The target is a DUF1905 domain-containing protein from bacteria.

Target sequence: MKNEGMKFEFSAKPYHYSATEGMVGWVFVSLPKEISIDIRNIFKCLEEGWGRLKVTAIIGNTQWQTAIWFDTKQDTYLLPLKAAVRKKECIELNKPLQVIVCV

Starting nanobody, numbered sequentially: EVKLVESGGGLVQPGGSLRLSCAASGFNFLVMFSGWYRQTPGKQRDLVADISLFGNENYGDSVKGRFTISRDNTKNTVYLQMNSLKPEDTAVYYCARLVLSDDSYAVYWGQGTQVTVSS

Predicted complex (target, then binder):
């Protein structure tokens, strides 16, 4: 329904990632580095191992419970975009997308 | 059906080495994390090592410098190279995978493989 936590708003371009050719991939957005570092500094105590942090994500008219995952090589959190959300909001790869993450 | 099979456990003398393997089958989902945990009787599972989708490695303090996690995505297999083994490393070692599927994520565990370090 709603999230009363701290909100972080940003623009990002969705991309497809697969670890190996021919393996299943997923669509992600990367949170900007400065925002990612701020979130981690504030909320690291809430991480559930594996760099996972529960969040509510908002894109357009769609709000859903999900998680972001910290990538220490890039110092960014990654937000997976599930297929239902991409279809509902007509999300396109490599096009700027406005995202809100509530922690 | 998702299936994780650990192998490579056994009995080894202090100072010895073992290489654990965890082969996965039965799913075609993105693996966000693969890892190894260990458990002694009466205690919770402790993190040994994990590796993220992007190759980031994380180790428990007691194994840093002695254990190395690695993976072969073409074989859908994760490895734990355990060197300089100590009696305190004796435990059941479990493979775990956190995967993304459809609209959710799940953690899968293997059955465990016994590692015993004893003279």
């Amino acid at each position: 329904m709603k999230n009363e936590g701290m909100k972080f708003e940003f623009s990002a371009k969705p991309y497809h990632y697969s670890a190996t050719e021919g393996m299943v991939g997923w669509v992600f957005v990367s949170l900007p580095k400065e925002i990612s570092i701020d979130i981690r500094n504030i909320f690291k105590c809430l991480e559930e191992g594996w760099g996972r942090l529960k969040v509510t994500a908002i894109i357009g008219n769609t709000q859903w419970q999900t998680a972001i995952w910290f990538d220490t090589k890039q110092d960014t959190y990654l937000l997976p975009l599930k297929a239902a959300v991409r279809k509902k909001e007509c999300i396109e790869l490599n096009k700027p997308l406005q995202v809100i993450v509530c922690v | 059906e998702v299936k994780l099979v650990e192998s490579g456990g056994g009995l080894v003398q202090p100072g010895g080495s073992l290489r654990l393997s965890c082969a996965a089958s039965g799913f075609n989902f993105l693996v966000m994390f693969s890892g190894w945990y260990r458990q002694t009787p009466g205690k919770q599972r402790d993190l040994v090592a994990d590796i993220s989708l992007f190759g980031n490695e994380n180790y428990g303090d007691s194994v840093k410098g002695r254990f190395t996690i690695s993976r072969d995505n073409t074989k859908n297999t994760v490895y734990l190279q355990m060197n300089s083994l100590k009696p305190e490393d004796t435990a059941v070692y479990y493979c775990a995978r956190l995967v993304l599927s459809d609209d959710s994520y799940a953690v899968y565990w293997g059955q465990g493989t016994q590692v015993t370090v004893s003279s």

All structures and binding effects described here are computed predictions; none is measured.

The first trial makes two swaps in the binder's CDR3, L100I and Y105W. Leu100 rests against target Trp26 and Pro80, and Tyr105 against target Arg52. Following these swaps, the binder is predicted to bind about as strongly as before. Ile100 keeps only the Trp26 contact, while Trp105 still meets Arg52, so similar side chains seem tolerated. The starting design remains the parent sequence, the best so far.

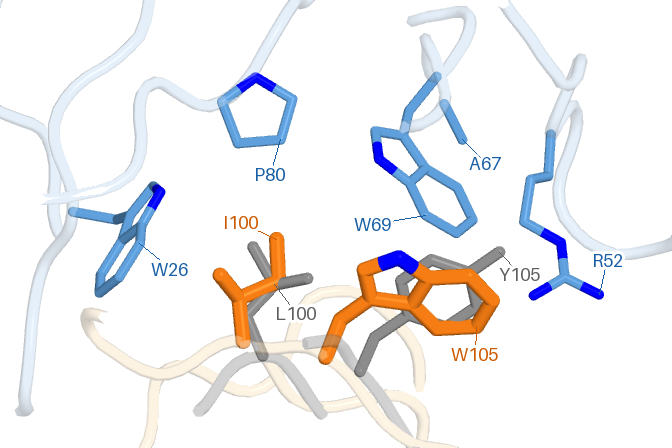
L100I and Y105W near target Trp26, Arg52 and Pro80, with old side chains gray, new ones orange and target residues blue. Throughout, dashed lines are the polar contacts of just the one model drawn; the text follows the consensus of the predictions, so the two can differ.

Trial 2 makes S34V in CDR1, where Ser34 has no lasting target contact. The swap is a neutral change for modelled binding and is dropped. Val34 does not engage the target either, which probably explains the result.

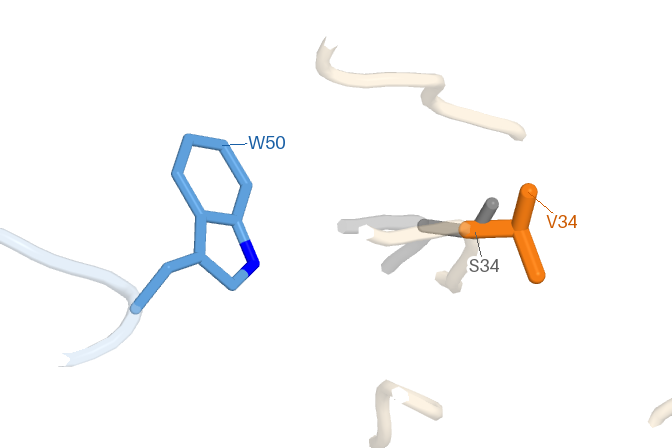
S34V with target Trp50.

Trial 3 pairs L98K with S101R in CDR3. Leu98 lies against target Trp50 and Trp69, and Ser101 grazes target Trp26. With both introduced, the predicted verdict for binding is impairment. No reliable pose emerges. Burying a charge against two tryptophans may be costly, but the swaps' effects cannot be separated. Neither is kept.

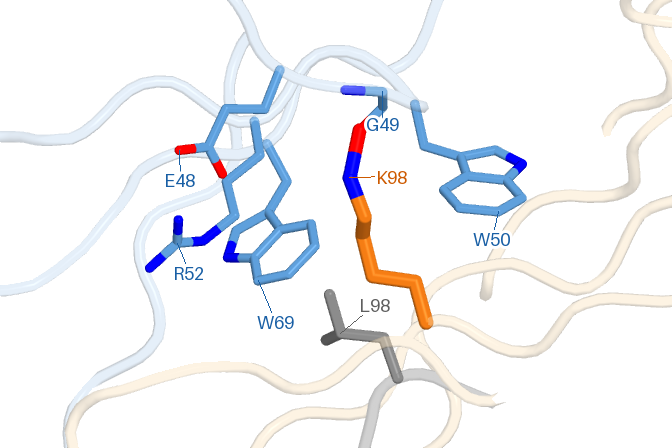
L98K with target Trp50, Arg52 and Trp69.

Trial 4 makes V107D in CDR3, where Val107 holds no steady contact. The swap is predicted to be beneficial for binding. Asp107 forms a salt bridge with target Arg52 and a hydrogen bond to target Trp50. Binder Leu100 also gains target Phe28, and binder Tyr105 gains target Ala67 and Trp69, suggesting that the charge pair helps seat the loop. V107D enters the parent sequence.

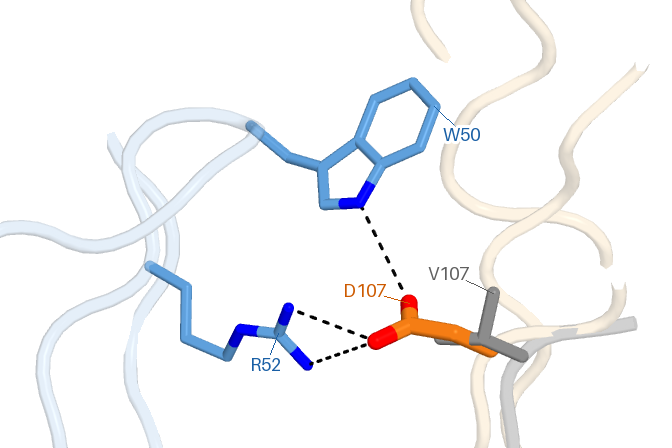
V107D with target Trp50 and Arg52.

Trial 5 combines D102P and D107F in CDR3. Asp102 only brushes target Trp26 and Lys82, while Asp107 bonds to target Trp50 and Arg52. Under this variant, the computed interaction is strongly disfavoured, and the binder cannot be placed with confidence. Losing the salt bridge is a plausible cause, though proline may also distort the loop. Both are discarded.

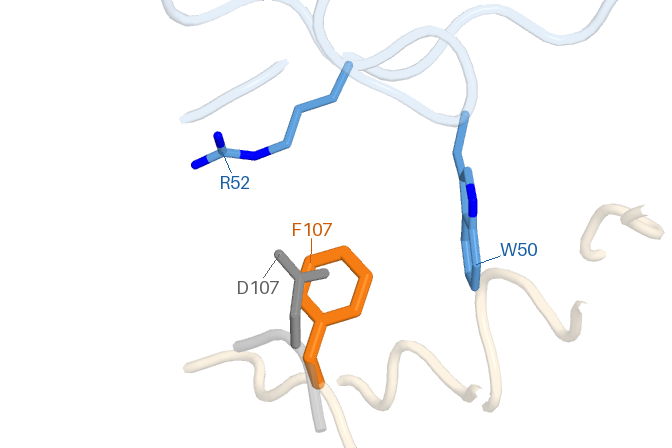
D107F with target Trp50 and Arg52.

Trial 6 makes M32L in CDR1, where Met32 touches target Phe28 and Trp69. Following the swap, predicted binding is about as strong as before. Leu32 retains only Trp69, so the Phe28 contact appears dispensable here. Met32 stays.

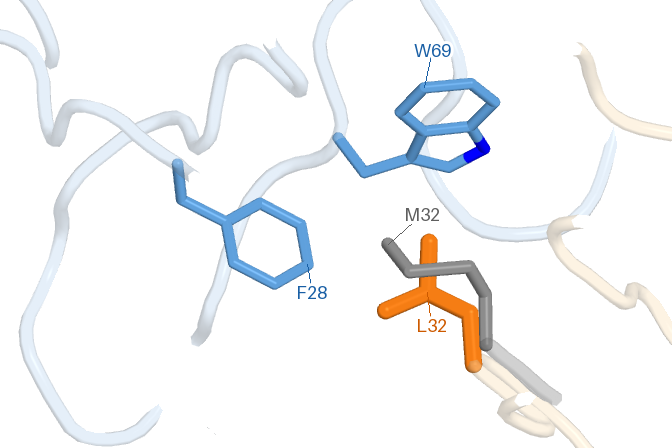
M32L with target Phe28 and Trp69.

Trial 7 joins F33A in CDR1 with L100A in CDR3. Phe33 contacts target Trp50 and Trp69, and Leu100 contacts target Trp26, Phe28 and Pro80. The pair is a setback for predicted binding and is dropped. Ala33 keeps only Trp50, and Ala100 only Trp26. The pose shifts, with binder Leu30 leaving target Phe28 and binder Leu98 replacing Tyr105 against target Arg52. Lost hydrophobic bulk at one or both positions is the likely reason.

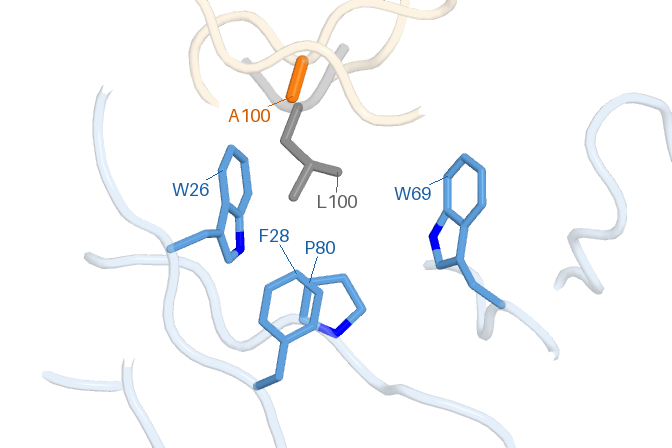
L100A with target Trp26, Phe28, Trp69 and Pro80.

Trial 8 makes L53M and N56S in CDR2. Leu53 sits on target Tyr17 and Phe28, while Asn56 hydrogen-bonds to target Asp71 and touches target Lys73. With both introduced, the computed verdict for binding is improvement. The old contacts persist, Met53 adds a backbone hydrogen bond to Tyr17, and Ser56 adds a bond to the Lys73 backbone. Binder Ser52 now bonds to Asp71, and binder Leu30 and Met32 reach target Tyr17 and Leu78, respectively. CDR2 seems to fit more closely, though neither swap can be credited alone. Both join the parent sequence.

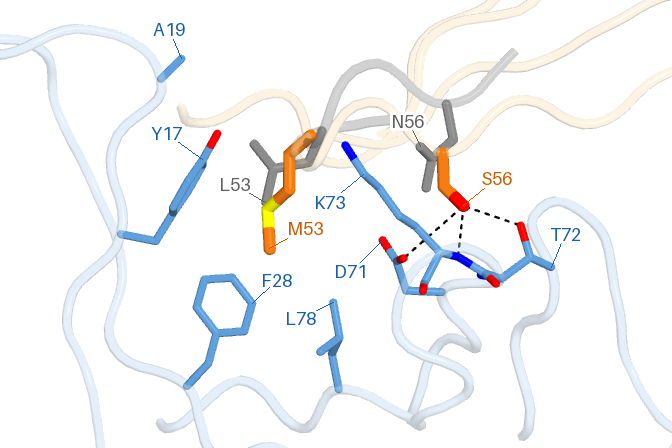
L53M and N56S with target Tyr17, Phe28, Asp71 and Lys73.

Trial 9 combines F54Y in CDR2 with L98I in CDR3. Phe54 lies among target Tyr15, Tyr17, Gln74 and Leu78, and Leu98 against target Trp50 and Trp69. The pair is predicted to be highly detrimental to binding and is rejected. Tyr54 hydrogen-bonds to Tyr15 and makes a backbone bond to target Lys73, and Ile98 still meets both tryptophans. However, binder Met32 leaves target Leu78, and binder Asn58 and Asp107 lose hydrogen bonds to target Thr72 and Trp50, respectively. The contacts do not show which swap is responsible.

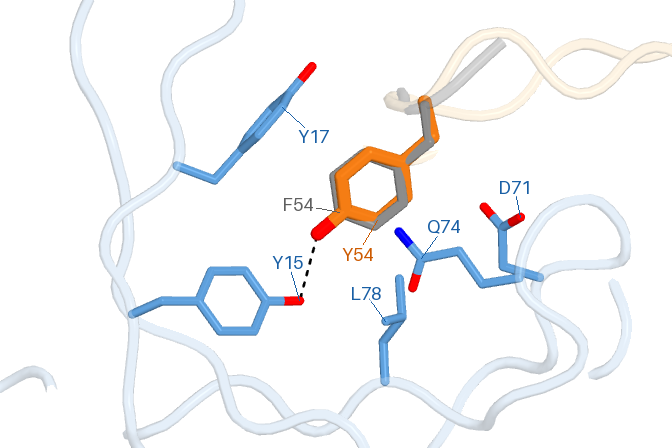
F54Y with target Tyr15, Tyr17, Gln74 and Leu78.

Trial 10 makes Y105M in CDR3, where Tyr105 covers target Arg52, Ala67 and Trp69. Under this variant, the modelled interaction is strongly disfavoured. Met105 trades Arg52 for target Pro80, and binder Met32 and Asn58 again lose target Leu78 and Thr72. Since tryptophan is tolerated in trial 1, a flat ring against the arginine probably matters. Tyr105 stays.

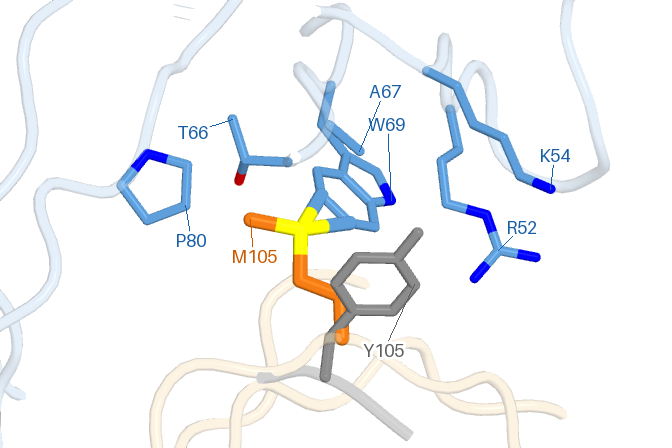
Y105M with target Arg52, Ala67, Trp69 and Pro80.

Trial 11 pairs L100I with D107W. Leu100 touches target Trp26, Phe28 and Pro80, and Asp107 bonds to target Trp50 and Arg52. Following these swaps, the binder is expected to bind far more weakly, and no dependable pose is found. Suspicion falls on the lost carboxylate, because Ile100 is tolerated in trial 1. The parent sequence stands.

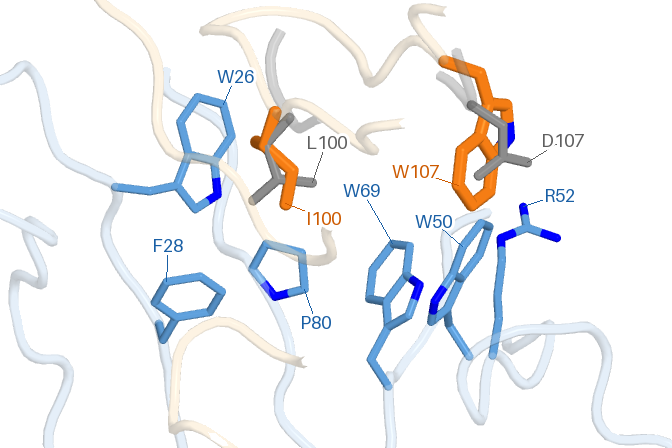
L100I and D107W with target Trp26, Phe28, Trp50 and Arg52.

Trial 12 makes G55D in CDR2 and A96G in CDR3. Gly55 has no stable contact, and Ala96 touches target Trp50. Together the swaps are an improvement for predicted binding. Asp55 stays clear of the target, and Gly96 only skims Trp50. That tryptophan now meets binder Trp109, and its backbone hydrogen-bonds to binder Tyr37, while binder Asn28 loses target Val24. Removing a methyl group may let Trp50 settle against the framework, though Asp55 could also contribute. Both are carried forward.

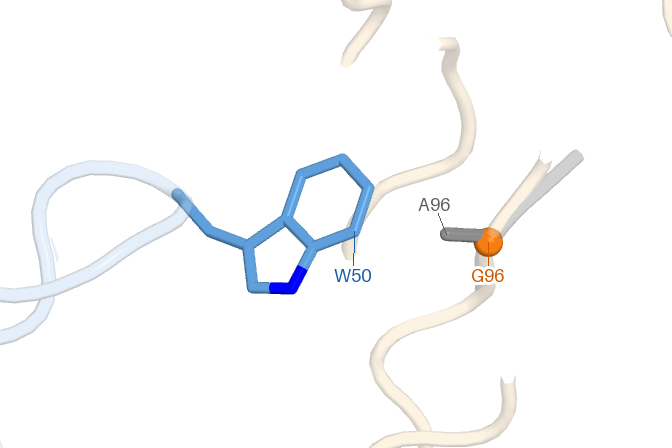
A96G with target Trp50.

Trial 13 makes F29R in CDR1, where Phe29 hardly reaches target Val24. If it is introduced, the predicted verdict for binding is impairment. Arg29 finds no steady partner. Binder Glu57 gains a backbone hydrogen bond to target Thr72, but binder Ser52 and Asn58 lose their bonds to target Asp71 and Thr72. The effect looks indirect, perhaps through loop shape. Phe29 stays.

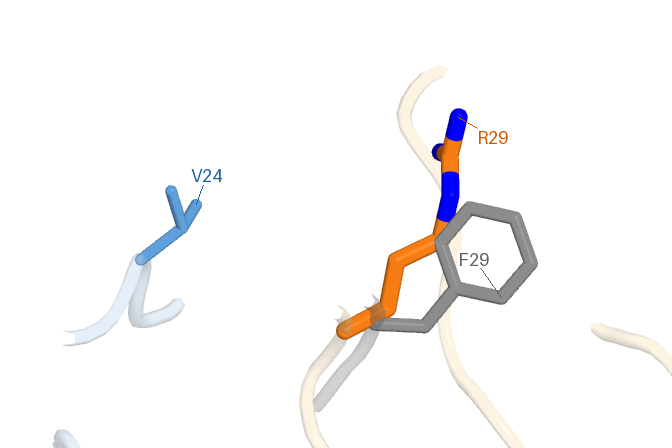
F29R with target Val24.

Trial 14 makes L98A, replacing the CDR3 leucine that touches target Trp50 and Trp69. The swap is predicted to be beneficial for binding. Ala98 keeps both contacts and binder Leu100 gains Trp69, although binder Asp103 leaves target Lys82 and binder Asp107 loses its hydrogen bond to Trp50. A small side chain may give the tryptophans room, consistent with the setbacks in variants carrying lysine or isoleucine here. L98A enters the parent sequence.

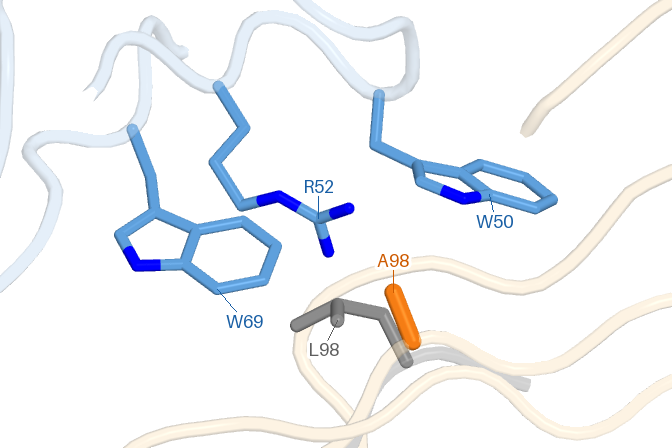
L98A with target Trp50, Arg52 and Trp69.

Trial 15 makes S101D in CDR3, where Ser101 grazes target Trp26. Under this variant, the computed interaction is essentially unaffected. Asp101 is just as peripheral, so its charge probably has little to act on. Ser101 stays.

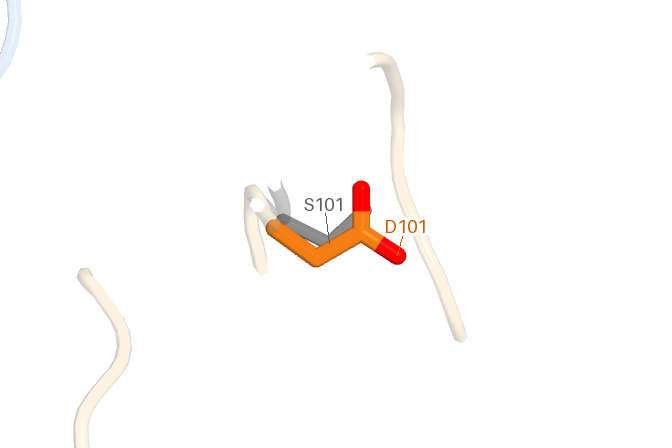
S101D, with no target residue near enough to draw.

Trial 16 makes F54Y alone. In the present parent sequence, Phe54 contacts target Tyr17, Asp71, Gln74 and Leu78. The swap is a neutral change for predicted binding and is not kept. Tyr54 preserves these contacts and hydrogen-bonds to target Tyr15, perhaps only repaying the cost of taking its hydroxyl out of water. This points to L98I as the liability in trial 9, although the parent sequence has since changed.

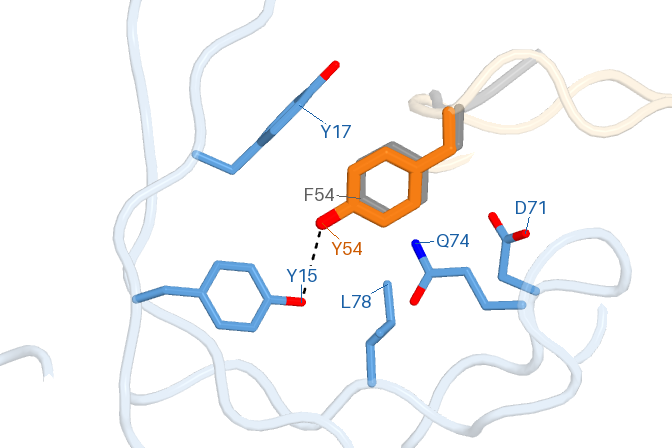
F54Y with target Tyr15, Tyr17, Asp71, Gln74 and Leu78.

Trial 17 makes S56R in CDR2, where Ser56 hydrogen-bonds to target Asp71 and the backbone of target Lys73. Following the swap, the binder is predicted to bind more weakly. Arg56 merely brushes this stretch, and binder Ser52 and Asn58 lose their bonds to target Asp71 and Thr72. Arginine is probably too long for this compact polar network and may be repelled by Lys73. Ser56 stays.

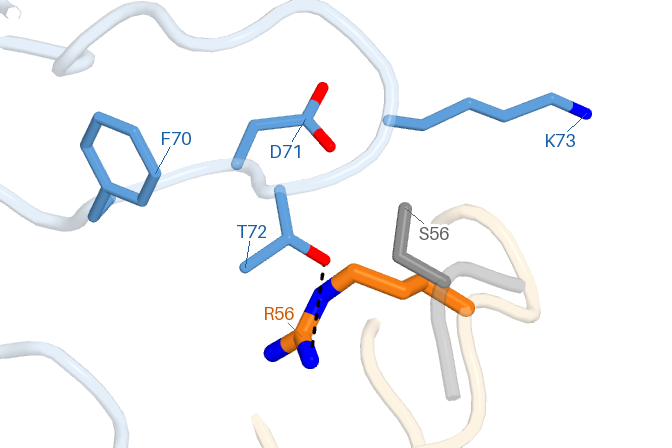
S56R with target Asp71, Thr72 and Lys73.

Trial 18 makes D107W alone, where Asp107 forms a salt bridge with target Arg52. The swap is a large setback for modelled binding and is rejected. Trp107 lies against target Gly49 and Trp50, but the salt bridge is gone, binder Ala98 and Leu100 lose target Trp69, and binder Asn58 loses its bond to target Thr72. Aromatic bulk apparently cannot replace the charge pair, in line with trials 5 and 11.

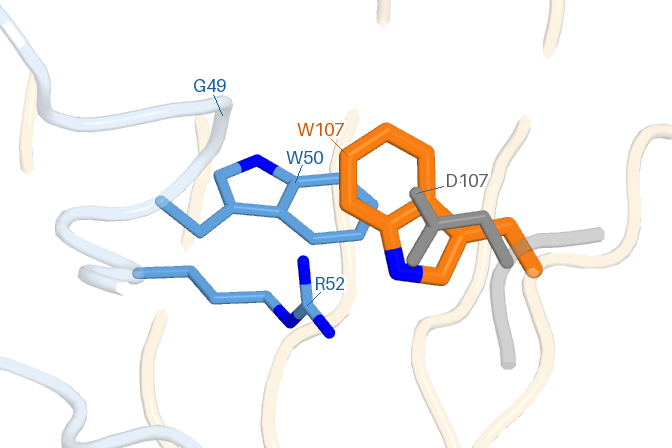
D107W with target Gly49, Trp50 and Arg52.

The best design is the parent sequence from trial 14, carrying L53M, G55D, N56S, A96G, L98A and V107D. Its predicted binding is far better than that of the start, and its interface is modelled with confidence.

Final sequence: EVKLVESGGGLVQPGGSLRLSCAASGFNFLVMFSGWYRQTPGKQRDLVADISMFDSENYGDSVKGRFTISRDNTKNTVYLQMNSLKPEDTAVYYCGRAVLSDDSYADYWGQGTQVTVSS

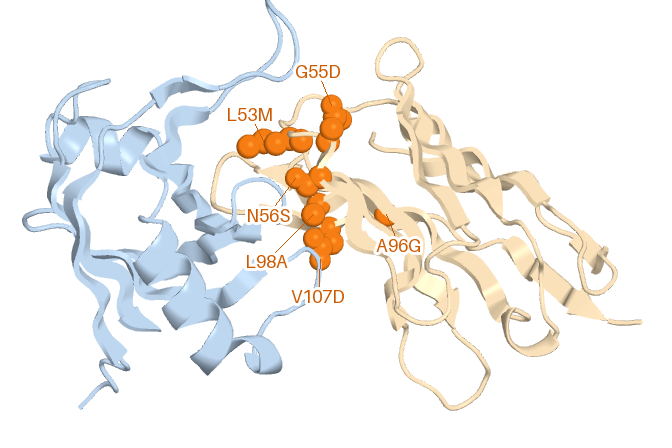
The final complex, with the target pale blue, the binder pale orange and the changed side chains as orange spheres.

Against this target, the predictions favour a hydrophobic surface held in place by a few polar contacts. Binder Leu30, Met32, Phe33, Met53, Phe54 and Leu100 together cover target Tyr17, Trp26, Phe28, Trp50 and Trp69. Target Arg52 is best served by aspartate at binder position 107 and an aromatic ring at 105. Small residues at binder positions 96 and 98 appear to suit target Trp50, with direct evidence only for 98. Short polar side chains at binder positions 52, 56 and 58 supply hydrogen bonds to target Asp71, Thr72 and Lys73. The predictions argue against aromatics at binder position 107, methionine at 105, arginine at 29 or 56, trimming 33 and 100 to alanine together, and probably lysine or isoleucine at 98.